User: Which surface does this nanobody cover on the DUF192 domain-containing protein from Rosistilla?

Target: MNDLNPYASPPPIEESPGLLMHRDTRVARGLLHRTITFAEPFQAQLDYDGKYFRQRVYVGQICVWHRISWLRIHPRIDFVWPAEVAGTAKPGRIEMKFNHLLQIVRFTVYCDGVVIYDERKGMLTTA

Starting nanobody: DVQLQASGGGSVQAGGSLRLSCVASQNLFIGAILGWYRQVPGSQRERVALILLSLKLYAGSVEGRFTISRDNAKNSIYLQMNNLKPEDSAVYYCRALDGGEYWGQGTQVTVSS

Co-folded model of the target and the binder:
Amino acid sequence: MNDLNPYASPPPIEESPGLLMHRDTRVARGLLHRTITFAEPFQAQLDYDGKYFRQRVYVGQICVWHRISWLRIHPRIDFVWPAEVAGTAKPGRIEMKFNHLLQIVRFTVYCDGVVIYDERKGMLTTA
Amino acid sequence: DVQLQASGGGSVQAGGSLRLSCVASQNLFIGAILGWYRQVPGSQRERVALILLSLKLYAGSVEGRFTISRDNAKNSIYLQMNNLKPEDSAVYYCRALDGGEYWGQGTQVTVSS
């Protein structure tokens, strides 16, 4: 189950049905980084940072997941949304796909099995 | 353009129950974010409950007492309100986020001691 190989081309990104996002949702993107500020379904800031041979996920100031990525980049991250943002603690997931240059080409965020963010075209429209 | 019509409000004694309904004028996208909000005069509108597919979220003050649900065949969302308290008195609005943001005109809930 080692789907991430720095020397192999990642598969093409599959399109998925869209989640309409509130106009106040903001995303900052980098090669190994995403900062997503949600307005819906709840107010939260999710930070993913894959720099310096580590993968880290923060919700606000709380580190919810961390792994040293020296030999392997984890494309699927299971974490917990704190009750502080979700009302009660909820299981969370980040799924990523990478291109042949090891750049993030798809970033999907789940809350309790439901997609709440997906950066494919058509998924991130504002009304 | 989507129009939402909320109903089911009324007066009830503390400890009682009410069920609010909100009907959309046309089919909503299955991934739409639907919810109930409430407002008392002089305050900002606050979220009470939200449903997105199988995900349900509630304000802490109503957790365990209120239940949001959705009936896609009827283009409707519901808010079952149990064990009502005087502080639940407000105008309740349904909201749909489906390409645009749409609001119902509200239904008054009054809970007396």

Model: It covers a largely nonpolar patch formed by target Pro41, Phe42, Cys111 and Val114, bordered by charged Glu40 and Lys90. Numbering is sequential along each chain, without an antibody scheme. All structures and binding effects here are computed estimates, untested by experiment.

User: What does p.Gly31Ile/p.Leu53Ile/p.Lys56Tyr do to the binder?

Model: Gly31 in CDR1 has no steady partner; in CDR2, Leu53 rests on target Val114 and Lys56 grazes target Lys90. The predicted loss is large. No reliable pose emerges, so no single edit can be blamed.

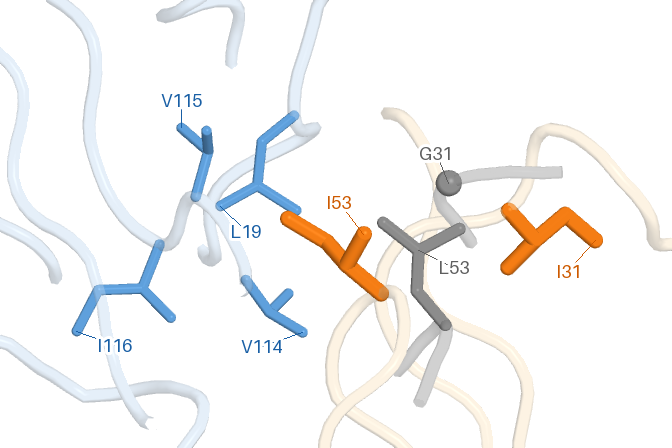
Edits p.Gly31Ile/p.Leu53Ile appear with target Leu19 and Val114, with old side chains gray, new ones orange and target residues blue. Here and below, any dashes link polar atoms that lie close in one sampled model; the discussion ignores those that don't recur across predictions.

User: And p.Leu57Ile/p.Arg95Ile/p.Gly100Phe?

Model: Leu57 in CDR2 contacts target Pro41, Phe42 and Lys90. In CDR3, Arg95 forms a salt bridge with target Glu40, while Gly100 is free. This is a far poorer predicted binder, with uncertain placement. Removing the charge pair may contribute.

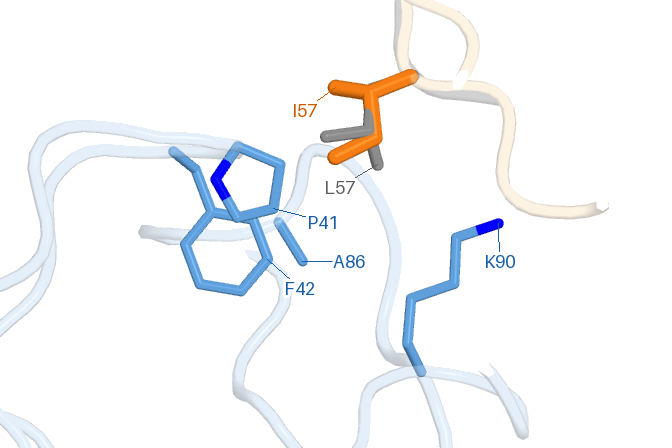
Edit p.Leu57Ile appears with target Pro41, Phe42 and Lys90.

User: What about p.Leu52Phe/p.Leu55Arg/p.Gly100Val?

Model: Both CDR2 leucines touch target Val114, and Leu55 also reaches target Pro41 and Cys111; Gly100 has no partner. The edits are predicted to diminish binding sharply. The pose is unresolved, possibly because arginine brings charge onto a nonpolar patch.

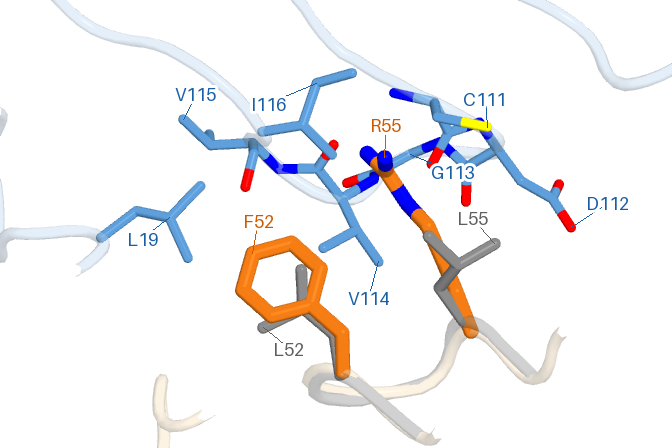
Edits p.Leu52Phe/p.Leu55Arg appear with target Cys111 and Val114.

User: How does p.Ser54Phe/p.Leu57Phe/p.Gly100Leu fare?

Model: Ser54 brushes target Val114, Leu57 lies against target Pro41, Phe42 and Lys90, and Gly100 is free. The predicted effect is strongly negative. No dependable pose results; the added rings may be too bulky.

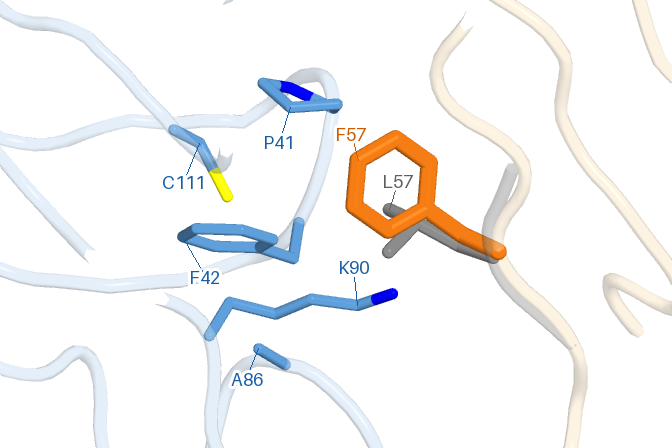
Edit p.Leu57Phe appears with target Pro41, Phe42 and Lys90.

User: And p.Gly31Leu/p.Gly100Arg?

Model: Neither glycine steadily touches the target. Predicted binding is essentially unchanged, so the starting design remains the template for further edits. The pose shifts, but neither new side chain finds a partner, which may explain the indifference.

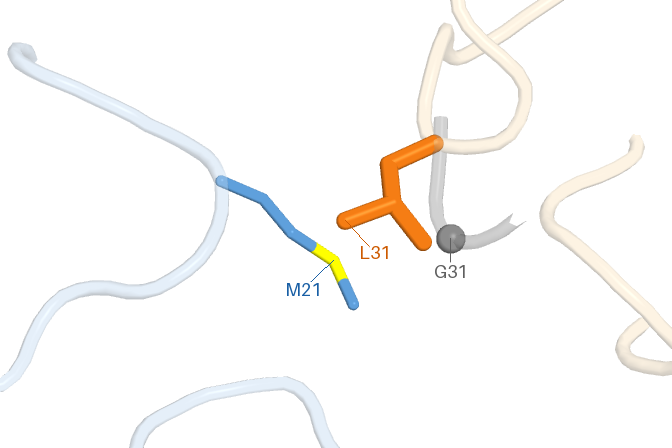
Edit p.Gly31Leu appears with target Met21.

User: What about p.Phe29Ser/p.Gly31Ala?

Model: Both CDR1 residues lack lasting target contacts. This variant is a better predicted binder and becomes the template. The pose moves, yet neither new residue engages the target, so direct contacts do not explain the gain.

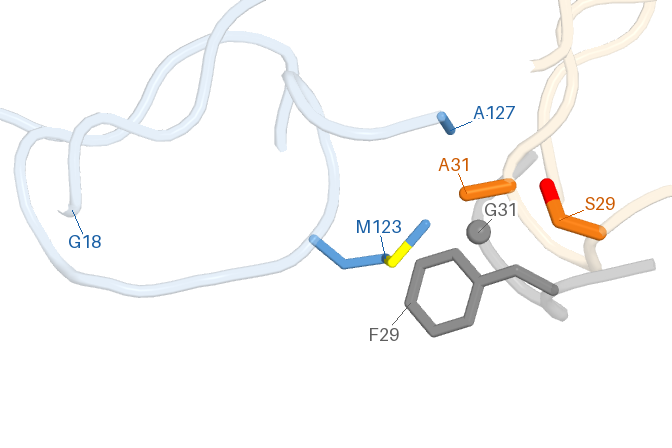
Edits p.Phe29Ser/p.Gly31Ala appear with target Gly18, Met123 and Ala127.

User: What happens with p.Ile33Phe/p.Leu50Phe?

Model: Ile33 in CDR1 leans on target Glu40, and Leu50 in CDR2 on target Pro41. A large predicted loss follows. The binder has no convincing placement, suggesting that at least one position cannot accommodate a ring.

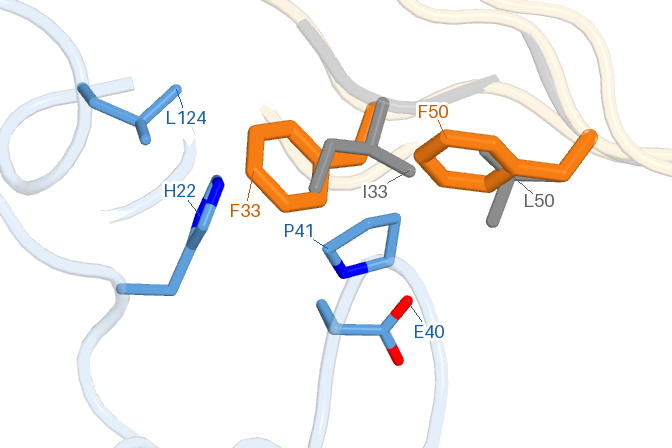
Edits p.Ile33Phe/p.Leu50Phe appear with target Glu40 and Pro41.

User: And p.Leu52Tyr/p.Leu53Arg/p.Lys56Ile?

Model: Both leucines contact target Val114, and in this template Lys56 has a backbone hydrogen bond to target Lys90. The edits are predicted to boost binding, and all carry forward. Tyr52 keeps the packing, Ile56 keeps the bond, and Arg53 has no steady partner. In the shifted pose, Leu57 leaves target Pro41, while framework Gly60 gains a backbone-to-backbone hydrogen bond with target Gly87. That bond may help, though no edit is isolated.

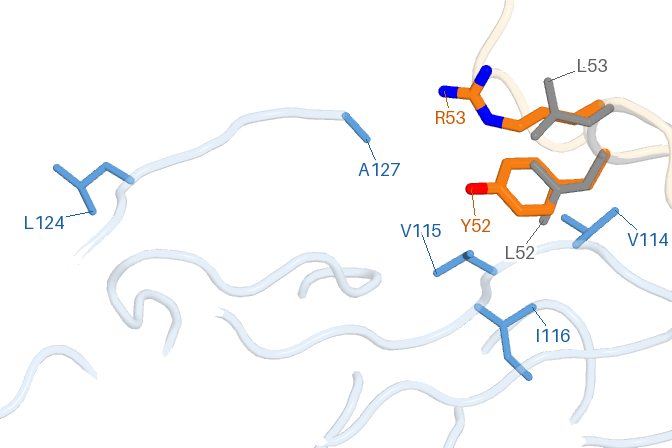
Edits p.Leu52Tyr/p.Leu53Arg appear with target Val114, Val115 and Ile116.

User: How about p.Leu57Val/p.Tyr58Thr/p.Gly100Ser?

Model: Leu57 now touches target Phe42 and Lys90, Tyr58 skims target Ala86, Gly87 and Thr88, and Gly100 remains free. The predicted effect is negative. As the pose shifts, Val57 meets target Phe42 and Ala86, Leu55 picks up target Lys90, and the Gly60 bond disappears. The smaller side chains may support that backbone pairing less well.

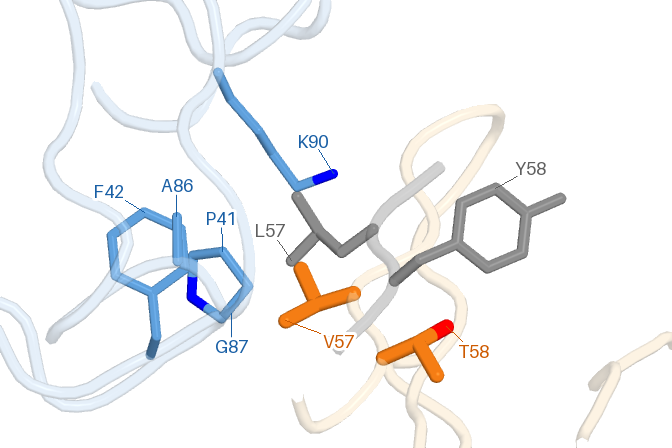
Edits p.Leu57Val/p.Tyr58Thr appear with target Phe42, Ala86 and Gly87.

User: And p.Leu55Lys/p.Tyr58Phe/p.Gly100Thr?

Model: Leu55 covers target Pro41, Cys111 and Val114, Tyr58 lightly meets the target around Gly87, and Gly100 has no partner. The variant is a much poorer predicted binder, without a trustworthy pose. As with arginine, charge at binder position 55 is a plausible cause.

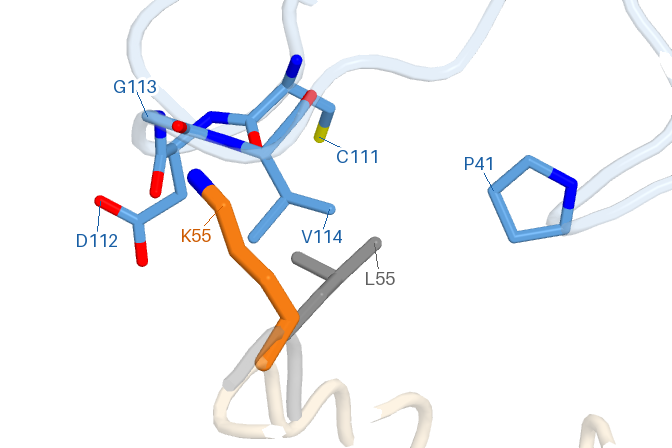
Edit p.Leu55Lys appears with target Pro41, Cys111 and Val114.

User: What does p.Tyr52Lys/p.Leu97Lys do?

Model: Tyr52 sits against target Val114, and Leu97 in CDR3 against target Glu40. The pair is predicted to diminish binding greatly. Placement is uncertain, but lysines probably substitute poorly for these packing surfaces, even near an acidic residue.

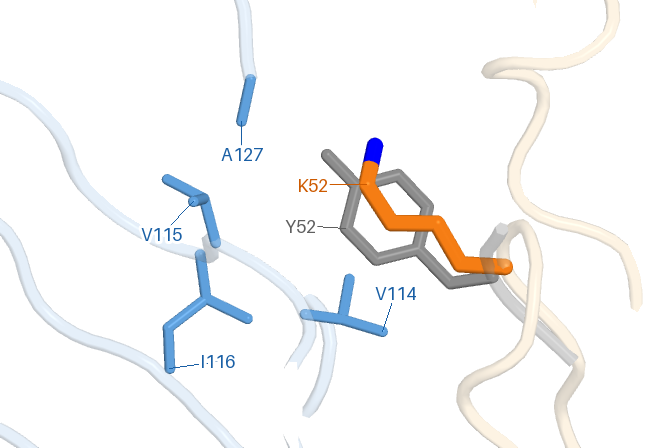
Edit p.Tyr52Lys appears with target Val114, Val115 and Ile116.

User: And p.Arg53Leu/p.Gly99Arg?

Model: Neither Arg53 nor Gly99 in CDR3 holds a steady contact. The result is a predicted gain, making this the template. The restored Leu53 meets target Val114, Arg99 makes a backbone hydrogen bond to target Arg23, and a pose shift returns Leu57 to target Pro41. Both the nonpolar packing and the new bond could contribute.

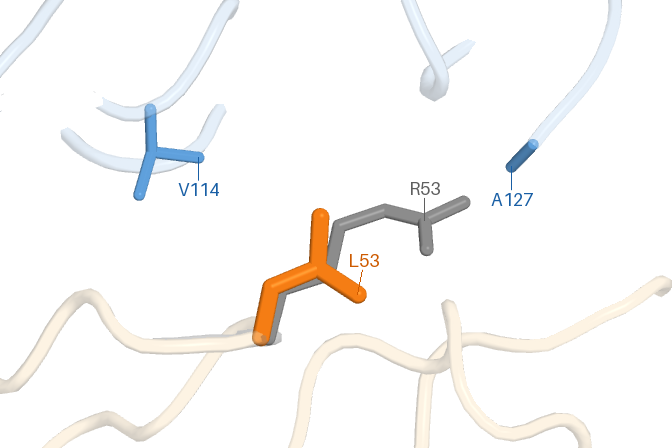
Edit p.Arg53Leu appears with target Val114 and Ala127.

User: What about p.Tyr52Gly/p.Leu97Tyr/p.Arg99Leu?

Model: These residues engage target Val114, Glu40 and Arg23, respectively. The predicted loss is large, and no clear pose forms. Glycine removes a packing side chain, which may matter, but the CDR3 edits could too.

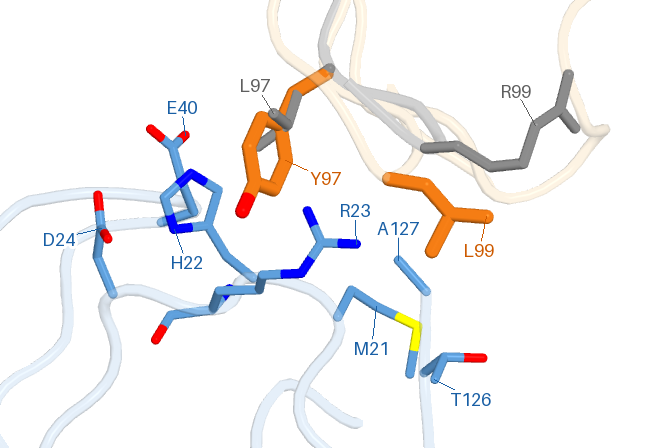
Edits p.Leu97Tyr/p.Arg99Leu appear with target His22, Arg23 and Glu40.

User: How does p.Leu57Phe/p.Tyr58Arg fare?

Model: Leu57 contacts target Pro41, Phe42 and Lys90, while Tyr58 grazes target Ala86 through Thr88. The predicted effect is strongly negative. Phe57 keeps target Phe42 but otherwise meets target Ala86 and Gly87, and the Gly60 bond is lost. Binder Arg47 gains a hydrogen bond to the backbone of target Ala39, and Leu55 reaches target Lys90, apparently without compensating. Leucine's shape may fit best here, though position 57 never changes alone.

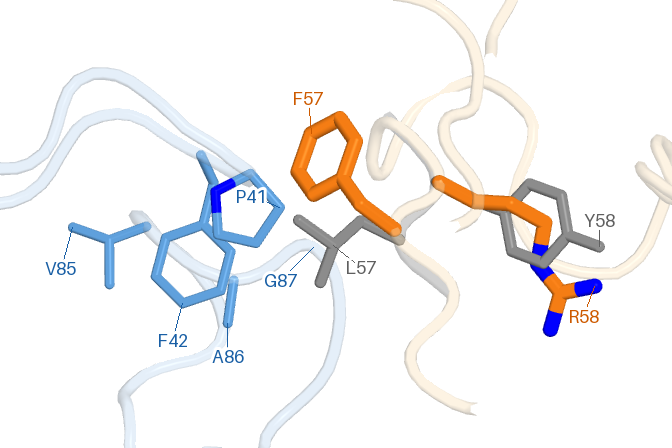
Edits p.Leu57Phe/p.Tyr58Arg appear with target Phe42, Ala86 and Gly87.

User: And p.Ala32Ser/p.Ile33Arg/p.Arg99Asn?

Model: Ala32 is free, Ile33 touches target Glu40, and Arg99 bonds to target Arg23. This is a far poorer predicted binder. Ser32 and Asn99 have no steady partners, and Arg33 lies against target Glu40 without a salt bridge. The lost bond and an unpaired charge may both be costly.

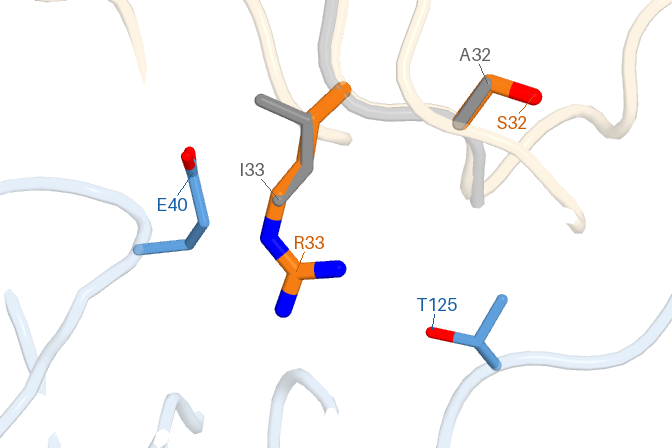
Edits p.Ala32Ser/p.Ile33Arg appear with target Glu40 and Thr125.

User: What happens with p.Tyr58Glu/p.Leu97Tyr?

Model: Tyr58 brushes target Ala86 through Thr88, and Leu97 rests on target Glu40. The edits are predicted to diminish binding. Glu58 keeps the light contacts, but framework Glu63 leaves target Thr88. Tyr97 trades target Glu40 for packing and hydrogen bonds with target His22 and Arg23. New hydrogen bonds must repay the cost of displacing water, so they may not offset the lost packing.

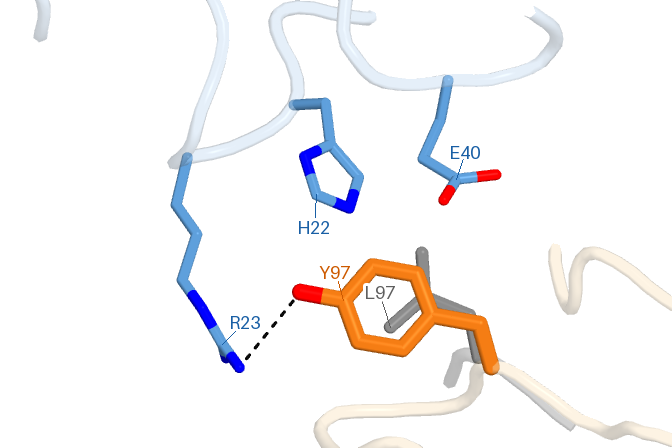
Edit p.Leu97Tyr appears with target His22, Arg23 and Glu40.

User: And p.Ser54Gly/p.Arg99Asn?

Model: Ser54 just reaches target Val114, and Arg99 has its backbone bond to target Arg23. The outcome is a predicted loss. Gly54 retains the faint contact, while Asn99 again lacks the bond. That absence may be responsible, although glycine could also loosen CDR2.

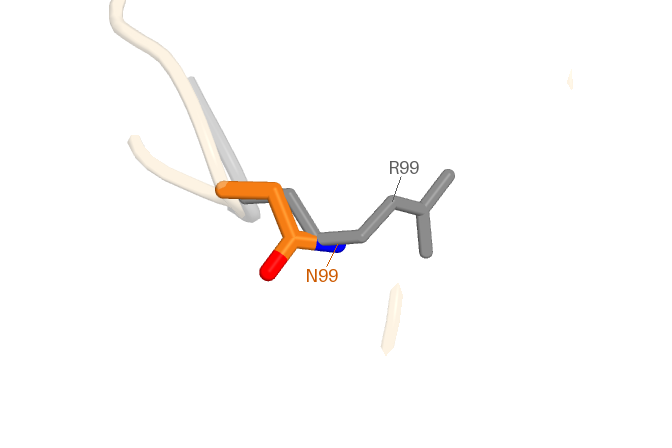
Edit p.Arg99Asn appears with no target residue close enough to draw.

User: Which design comes out best overall?

Model: The template carrying p.Phe29Ser/p.Gly31Ala/p.Leu52Tyr/p.Lys56Ile/p.Gly99Arg is a far better predicted binder than the start, with a confidently modelled interface.

Final nanobody: DVQLQASGGGSVQAGGSLRLSCVASQNLSIAAILGWYRQVPGSQRERVALIYLSLILYAGSVEGRFTISRDNAKNSIYLQMNNLKPEDSAVYYCRALDRGEYWGQGTQVTVSS

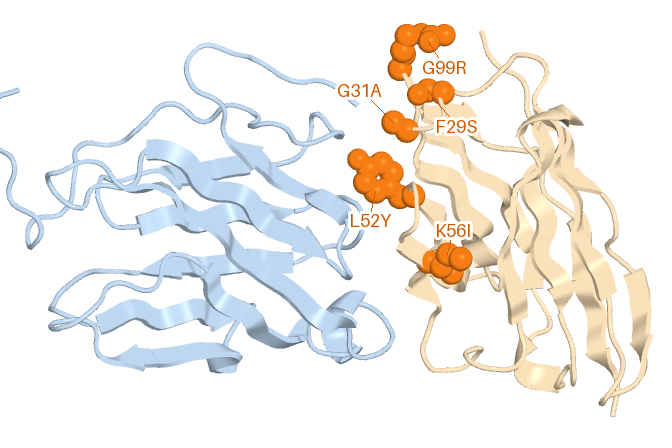
The whole complex shows the target in pale blue and the binder in pale orange, with side chains that differ from the start as orange spheres.

User: What does this target want from a binder?

Model: The predictions favor a largely nonpolar CDR2: Leu50 on target Pro41, Tyr52 and Leu53 on target Val114, Leu55 across target Pro41, Cys111 and Val114, and Leu57 against target Pro41, Phe42 and Lys90. Around target Glu40, they favor a salt bridge from Arg95, flanked by aliphatic Ile33 and Leu97. Backbone hydrogen bonds link binder Ile56, Gly60 and Arg99 to target Lys90, Gly87 and Arg23, respectively, and binder Glu63 rests on target Thr88.

Because the edits come in groups, individual preferences are inferences. With that caution, the predictions favor avoiding positive charge at binder positions 33, 52, 55 and 97, avoiding rings at 33, 50, 57 and 97, and keeping Leu57, Tyr58 and Arg99, whose replacement can accompany the loss of backbone bonds.